Designing a minibinder against a sensor histidine kinase

The target is a sensor histidine kinase from Actinomycetes.

Target sequence: MRAAGLDPTLRVEGTVRPLSPGVELSAYRIVQEALSNVLRHAPGAETGVVLTYTRDALHLRVVNAPAVLPAGPSPGSGHGLTDMRERAAMLGGDLATGPAPDGGYEVTATLPDAPSSTPAPPVPPVPSAPPASGKEPRS

Starting binder: SITINFSHDLSDEAIEKEVEEAAKELGLDVEEVKEVIKEVKKEAKKKGRHEVPDFIIKKARKVVSGANLLVLRIIITFLVLN

Predicted starting complex, target first:
Amino acid sequence: MRAAGLDPTLRVEGTVRPLSPGVELSAYRIVQEALSNVLRHAPGAETGVVLTYTRDALHLRVVNAPAVLPAGPSPGSGHGLTDMRERAAMLGGDLATGPAPDGGYEVTATLPDAPSSTPAPPVPPVPSAPPASGKEPRS
Amino acid sequence: SITINFSHDLSDEAIEKEVEEAAKELGLDVEEVKEVIKEVKKEAKKKGRHEVPDFIIKKARKVVSGANLLVLRIIITFLVLN
């Protein structure tokens, strides 16, 4: 429950397109955690979520205005955004947090989701097949 | 671009219209989205939760393409929080 309401907005920019399941889940979890932080640290603040679809990535931003209500005690050991930063990094993206221009708070993330058009070396070394003698790639 | 407001000043009917207009612009089936909204509101009032139950996400996945699931999941989250 949000006492005064979060007054949230959702803005979608770009052309909505399929996301890989990992990107979709990670984006949702980042938004969910950012909203939980708003409720915890800036209750009553107007909050916007912006999803921007580009050709090669999903960009997301969660911005809240300064708190309207007194913030409760911060539950100390929330590792949620740290975990999401790691999740974004596993996808080749990043996540940043910091003050917003008007005195609130901002979480931004970039989650790459481009087609695999660059030939990557196929080097998960999976020895499930009989390895060819002399495994020429040495990764 | 599409903007959906979930302001506490808006009536439930006004918020539903905002979501329906957005669904139309996103190419979603408006009647299916309306069904998901009704289930969300029923569940949110029952439990006062800010978490979306899994069965609602499962219903949303069945009624929309994967391209729009993230957007719909966030809409659902805002309806639950509101």

All structures and changes in binding described here are computational predictions, not measurements.

The first mutant is I2L/F6L/A67P/R73M. Binder I2 and F6 make backbone hydrogen bonds to target V12 and P8, A67 lies against target R17 and P18, and R73 against target Y28. It ranks higher than the starting design and becomes the reference. Those contacts largely persist, L2 adds side-chain contact with target V12, and binder D54 gains a salt bridge to target R29. Better nonpolar packing may help, though no single mutation can be credited.

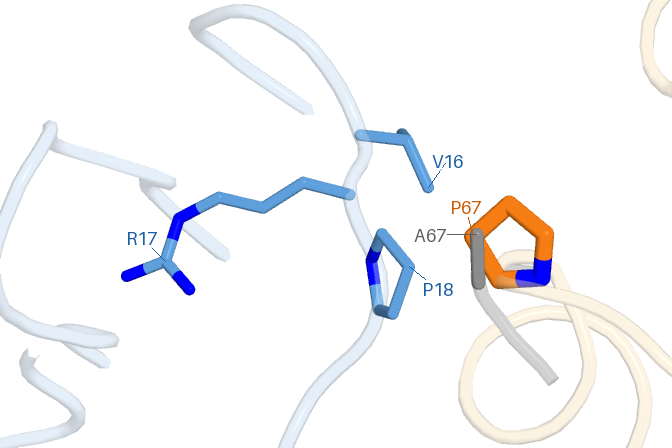
A67P beside target V16, R17 and P18, with the old side chain gray, the new one orange and target residues blue. The close-ups each come from a single predicted structure, whose polar contacts are dashed; some don't hold up in repeat predictions, and the text doesn't count them.

L2Q/N5D/S7E changes the binder's N-terminal strand and loop, where L2 pairs with target V12, N5 meets target T9 and S7 hydrogen-bonds to target D7. Predicted binding is greatly impaired. All these contacts disappear, probably because glutamine suits the nonpolar V12 poorly and the new acids sit near target D7.

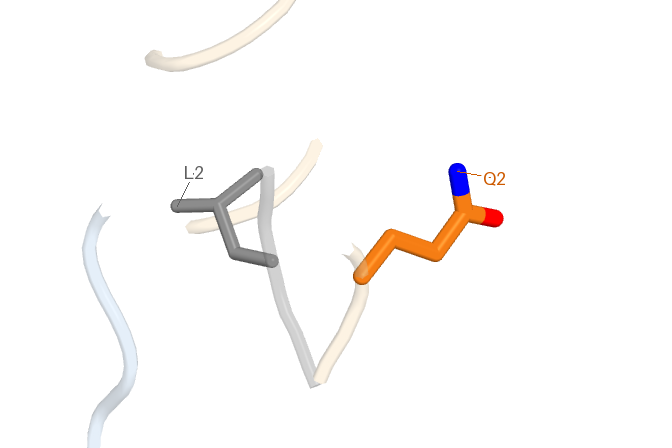
L2Q, with the old binder laid onto the new pose.

In L2A/I56M/V80W/L81A, the binder's L2 starts on target V12, I56 on target Y28 and L81 among target L6, L35 and L39, while V80 has no consistent partner. The mutant ranks far lower. A2 keeps only its backbone bond, A81 reaches only target L6, and neither M56 nor W80 engages the target. Lost hydrophobic contact is the likely cost.

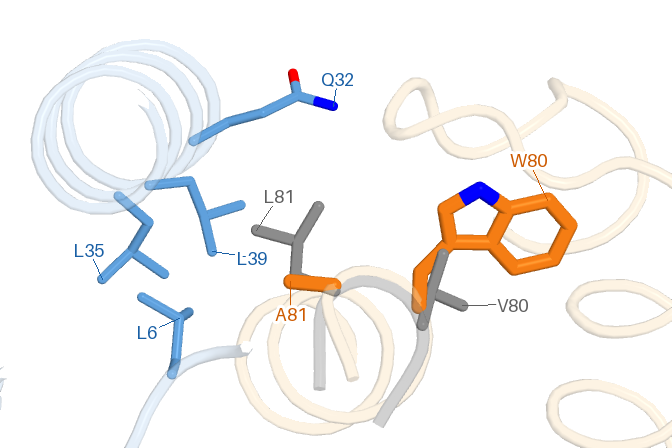
L81A and V80W, with target L6, Q32, L35 and L39.

Next is D9H/P53G/F78M. Binder D9 is not engaged, P53 rests on target Y28 and Q32, and F78 spans target P8, T9, L10, L35 and V49. This is predicted to improve binding and becomes the reference. M78 retains only target P8 to L10, and H9 and G53 merely graze the surface, but binder L81 gains a backbone bond to target L6. A flexible methionine may let the last helix settle better, and losing D9 may ease repulsion from target D7.

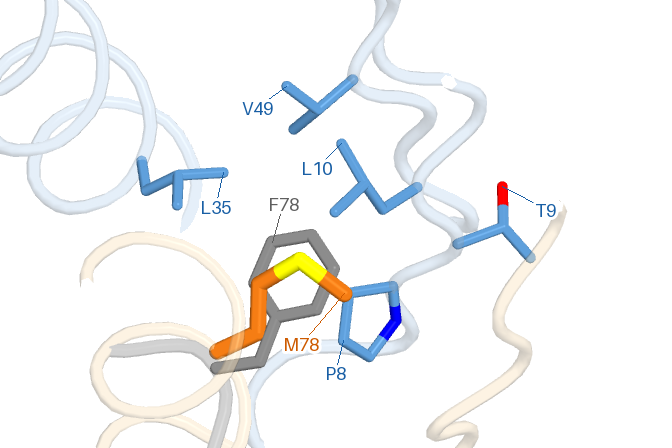
F78M, with target P8, T9, L10, L35 and V49.

L2D/T3M/I57M/M78F alters binder L2 at target V12, T3 near target R11, I57 on target Y28 and M78 on target P8 to L10. It falls far below the reference. F78 recovers target L35 and V49, and M3 and M57 find target R11 and L25. However, D2 loses the backbone pairing and neighboring contacts fray, which suggests that a charge here unsettles the strand.

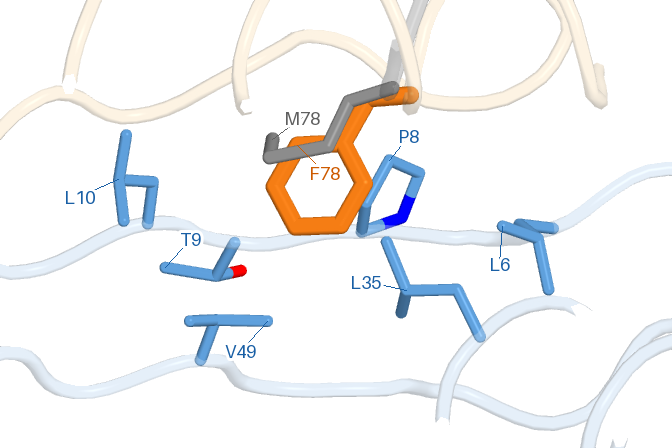
M78F, with target L6, P8, T9, L10, L35 and V49.

For S1E/P67R/L69V/N82S, the binder's terminal S1 and N82 only skim the target, P67 sits on target R17 and P18, and L69 on target E24. The model ranks it lower. E1 now lies by target E13 and R67 by target R17. These like-charge pairings may outweigh a new salt bridge between binder R61 and target E24.

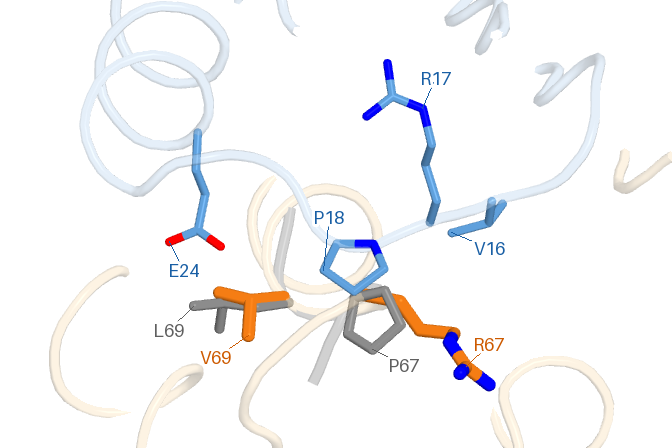
P67R and L69V, with target V16, R17, P18 and E24.

D54E/L70T/L81H replaces the binder's salt-bridge partner for target R29, the leucine against target A27, Y28 and L51, and the leucine against target L6, L35 and L39. Binding is predicted to suffer badly. E54 preserves the bridge, but T70 makes only glancing contact and H81 loses target L35. Polar side chains seem to fill these hydrophobic sites poorly.

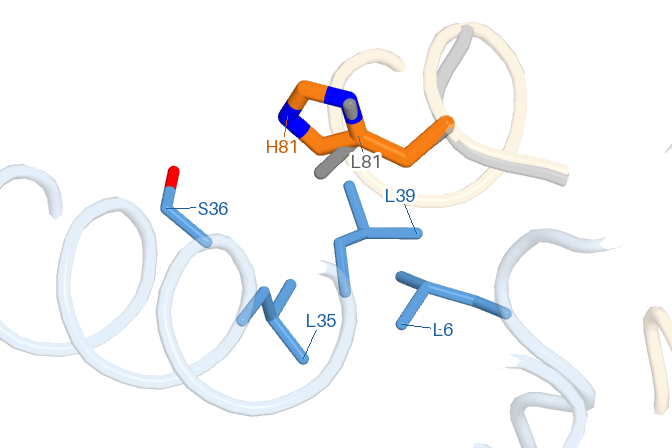
L81H, with target L6, L35, S36 and L39.

S1D/R49Y/M73Q involves binder S1, loosely near target E13, R49, loosely near target L39, and M73, on target Y28. It ranks lower. D1 forms a salt bridge with target R11, Y49 settles against target L39, and Q73 stays on the tyrosine. The contacts do not explain the drop, though glutamine may be a poorer partner for the aromatic ring.

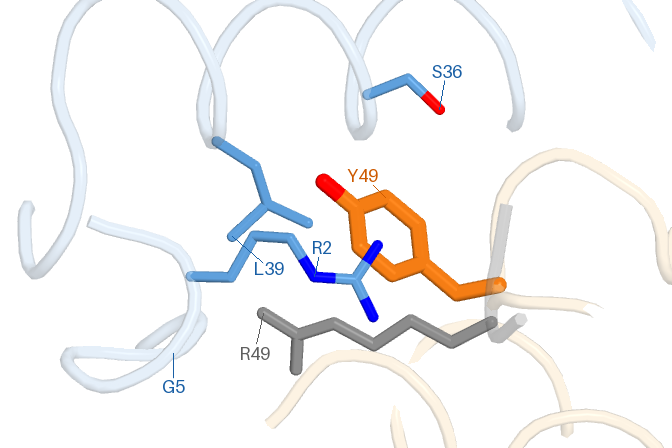
R49Y, with target R2, G5, S36 and L39.

In I4V/V71T, binder I4 meets target L10 through both backbone and side chain, and V71 touches target V12. Predicted binding improves, and this is the new reference. V4 keeps just the backbone bond and T71 makes only light contact, while binder I75 gains contact with target L10. The smaller valine may make room for the helix, though the mutations are not tested separately.

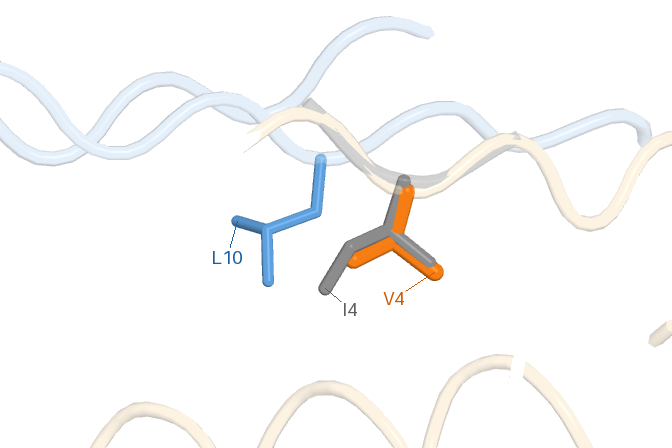
I4V beside target L10.

H50F/P67N/L70N changes binder H50, which hydrogen-bonds to target S36 and touches target L39, P67, on target V16 to P18, and L70, on target A27, Y28 and L51. The result ranks below the reference. F50 stays in place without the hydrogen bond, N67 loses target V16, and N70 only brushes its surroundings. Again, a polar residue at 70 is a plausible cause.

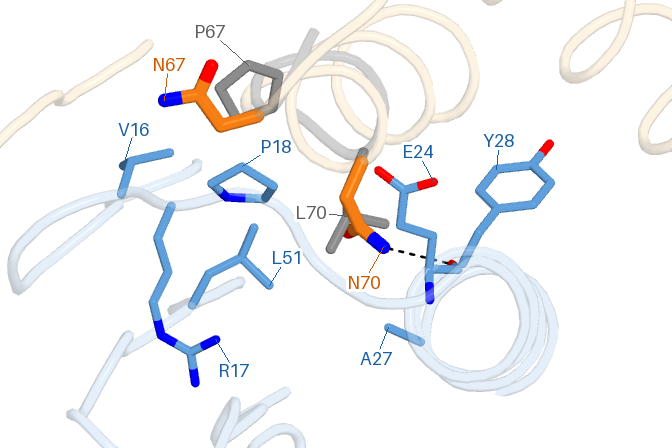
L70N and P67N, with target V16 to P18, E24, A27, Y28 and L51.

With G53I/I57L/L70M/I75L, the binder residues replaced are G53, I57 and L70, all around target Y28, and I75, on target L10. The set is predicted to impair binding. I53 gains target Y28 and Q32, but L57 disengages, L75 loosens, and M70 shifts to target L19, E24, A27 and L58. Binder H50 also loses its contacts. Shape evidently matters as well as hydrophobicity, and bulk at 53 may displace its neighbors.

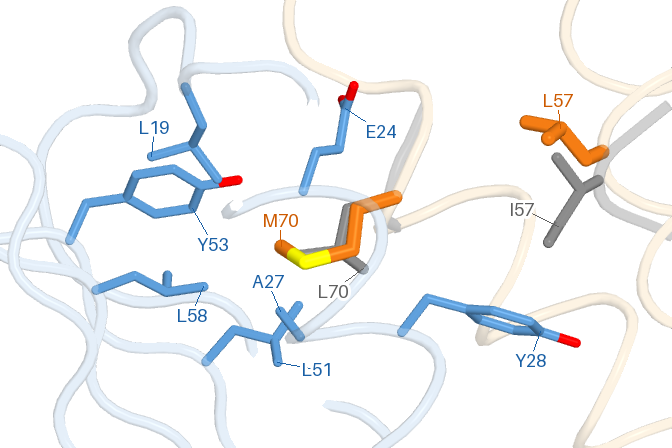
L70M and I57L, with target L19, E24, A27, Y28, L51, Y53 and L58.

T3I/P67A acts on binder T3, which skims target L10 and R11, and P67, on target V16 to P18. The ranking hardly moves, so the reference stays. I3 leans on target R11 and A67 gives up target V16. Unless these effects cancel, the proline probably contributed little to the earlier gain.

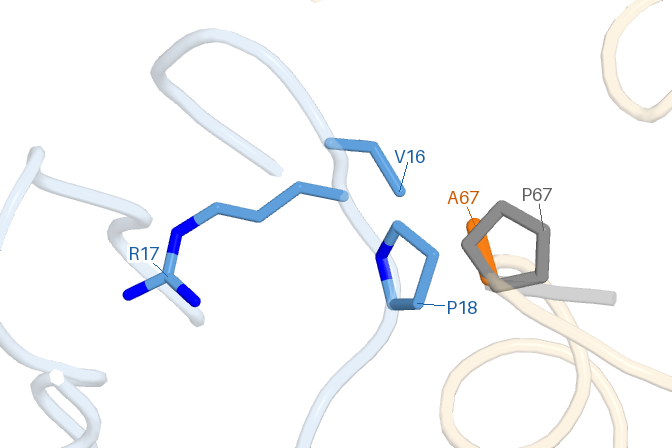
P67A, with target V16, R17 and P18.

D12E/H50L/N82Q pairs changes at the binder's unengaged D12 and loosely held N82 with one at H50, on target S36 and L39. Predicted binding is essentially unchanged, and nothing is carried forward. L50 covers both residues without a hydrogen bond, suggesting that this bond is dispensable.

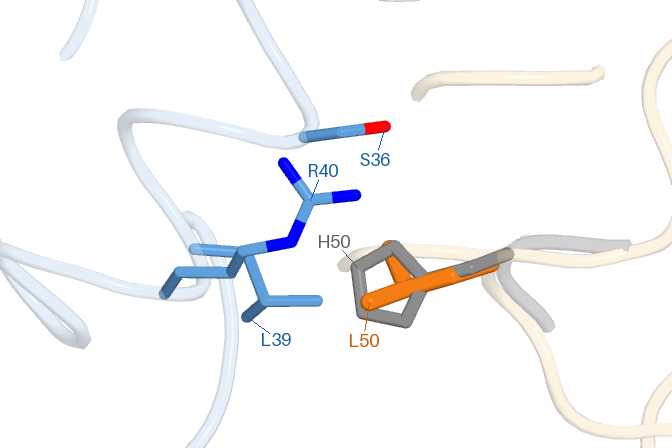
H50L, with target S36, L39 and R40.

I56V/L70I/I74A/L81M takes in binder I56 and L70 around target Y28, I74 against target L10, V31 and L51, and L81 in its leucine patch. It ranks level with the reference and is not kept. I70 contacts only target E24 and A74 nearly disengages, but M81 holds the patch and adds target S36. Binder V4, V56, I57 and M78 also gain contacts, so nonpolar repacking may offset the losses.

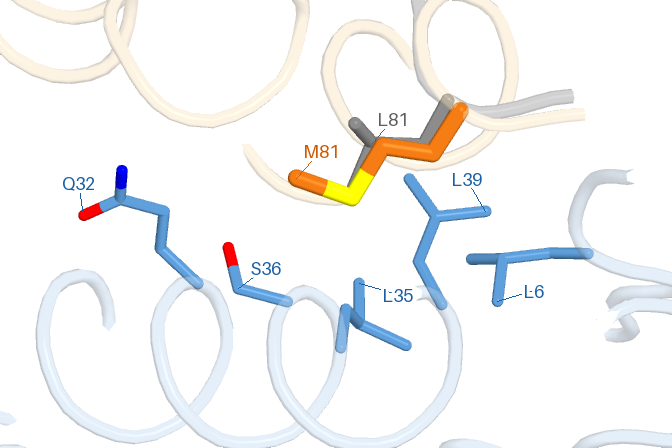
L81M, with target L6, Q32, L35, S36 and L39.

T3I/I56V combines mutations at binder residues that lightly touch target R11 and Y28, respectively. No real change in binding is predicted, and the reference stands. Both new side chains make firmer contact with those partners, apparently too peripheral to matter.

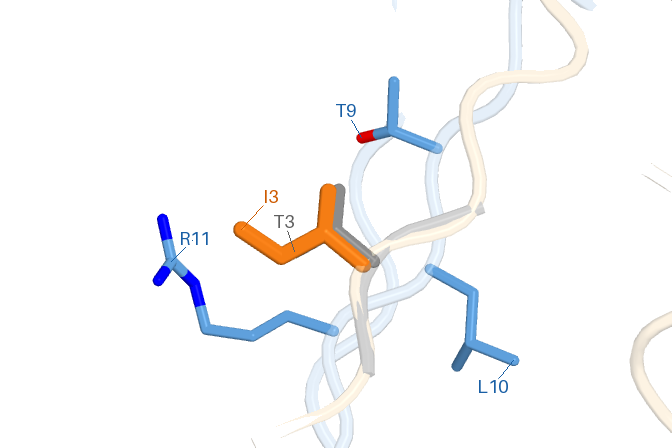
T3I, with target T9, L10 and R11.

L2E/L6D/R49K/L69Y replaces binder L2 and L6, which pair with target V12 and P8, along with R49 on target L39 and L69 on target E24. It ranks far lower. The pose shifts: Y69 keeps its partner, but E2, D6 and K49 disengage, and binder V4, S7 and H8 lose contacts too. The acids probably peel the strand away from the target.

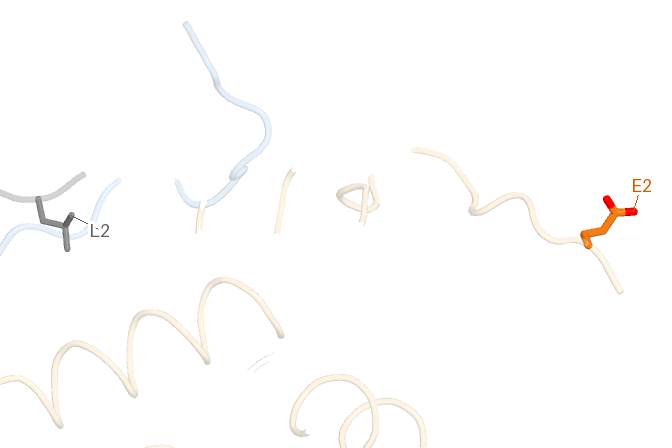
L2E, with the old binder laid onto the new pose.

The best design is therefore the I4V/V71T mutant, which also carries I2L/F6L/A67P/R73M and D9H/P53G/F78M. It ranks far above the start, with a confidently predicted interface.

Final binder: SLTVNLSHHLSDEAIEKEVEEAAKELGLDVEEVKEVIKEVKKEAKKKGRHEVGDFIIKKARKVVSGPNLLTLMIIITMLVLN

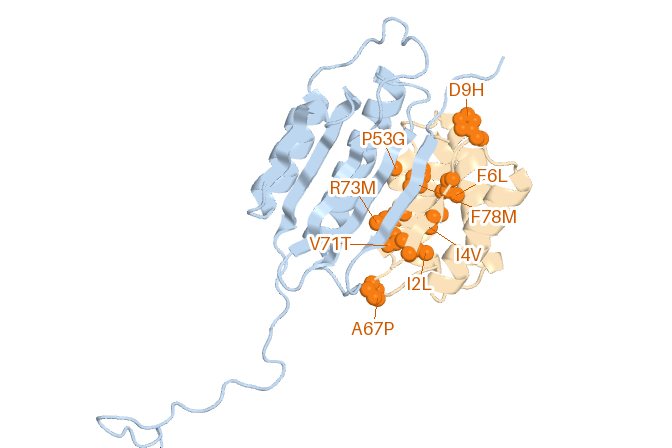
The final complex, with the target pale blue, the binder pale orange and side chains that differ from the start as orange spheres.

The predictions favor a binder whose N-terminal segment pairs through positions 2, 4 and 6 with target V12, L10 and P8, using aliphatic side chains. Leucine is preferred at 2, where every mutant carrying alanine, glutamine or an acid ranks far lower, although always alongside other mutations.

They also favor a largely nonpolar face on the last helix: leucine at 70 against target A27, Y28 and L51, methionine at 73 on target Y28, methionine at 78 over target P8 to L10, and leucine or methionine at 81 against target L6, L35 and L39. Isoleucine at 74 fills the space by target V31, though alanine is tolerated in one combination. At the rim, an acid at 54 pairs with target R29, while positions 3, 50 and 56 accept nonpolar substitutions. The things to avoid are acids along the pairing segment, polar residues at 70 or 81, alanine at 81, and like charges facing target D7, E13 or R17.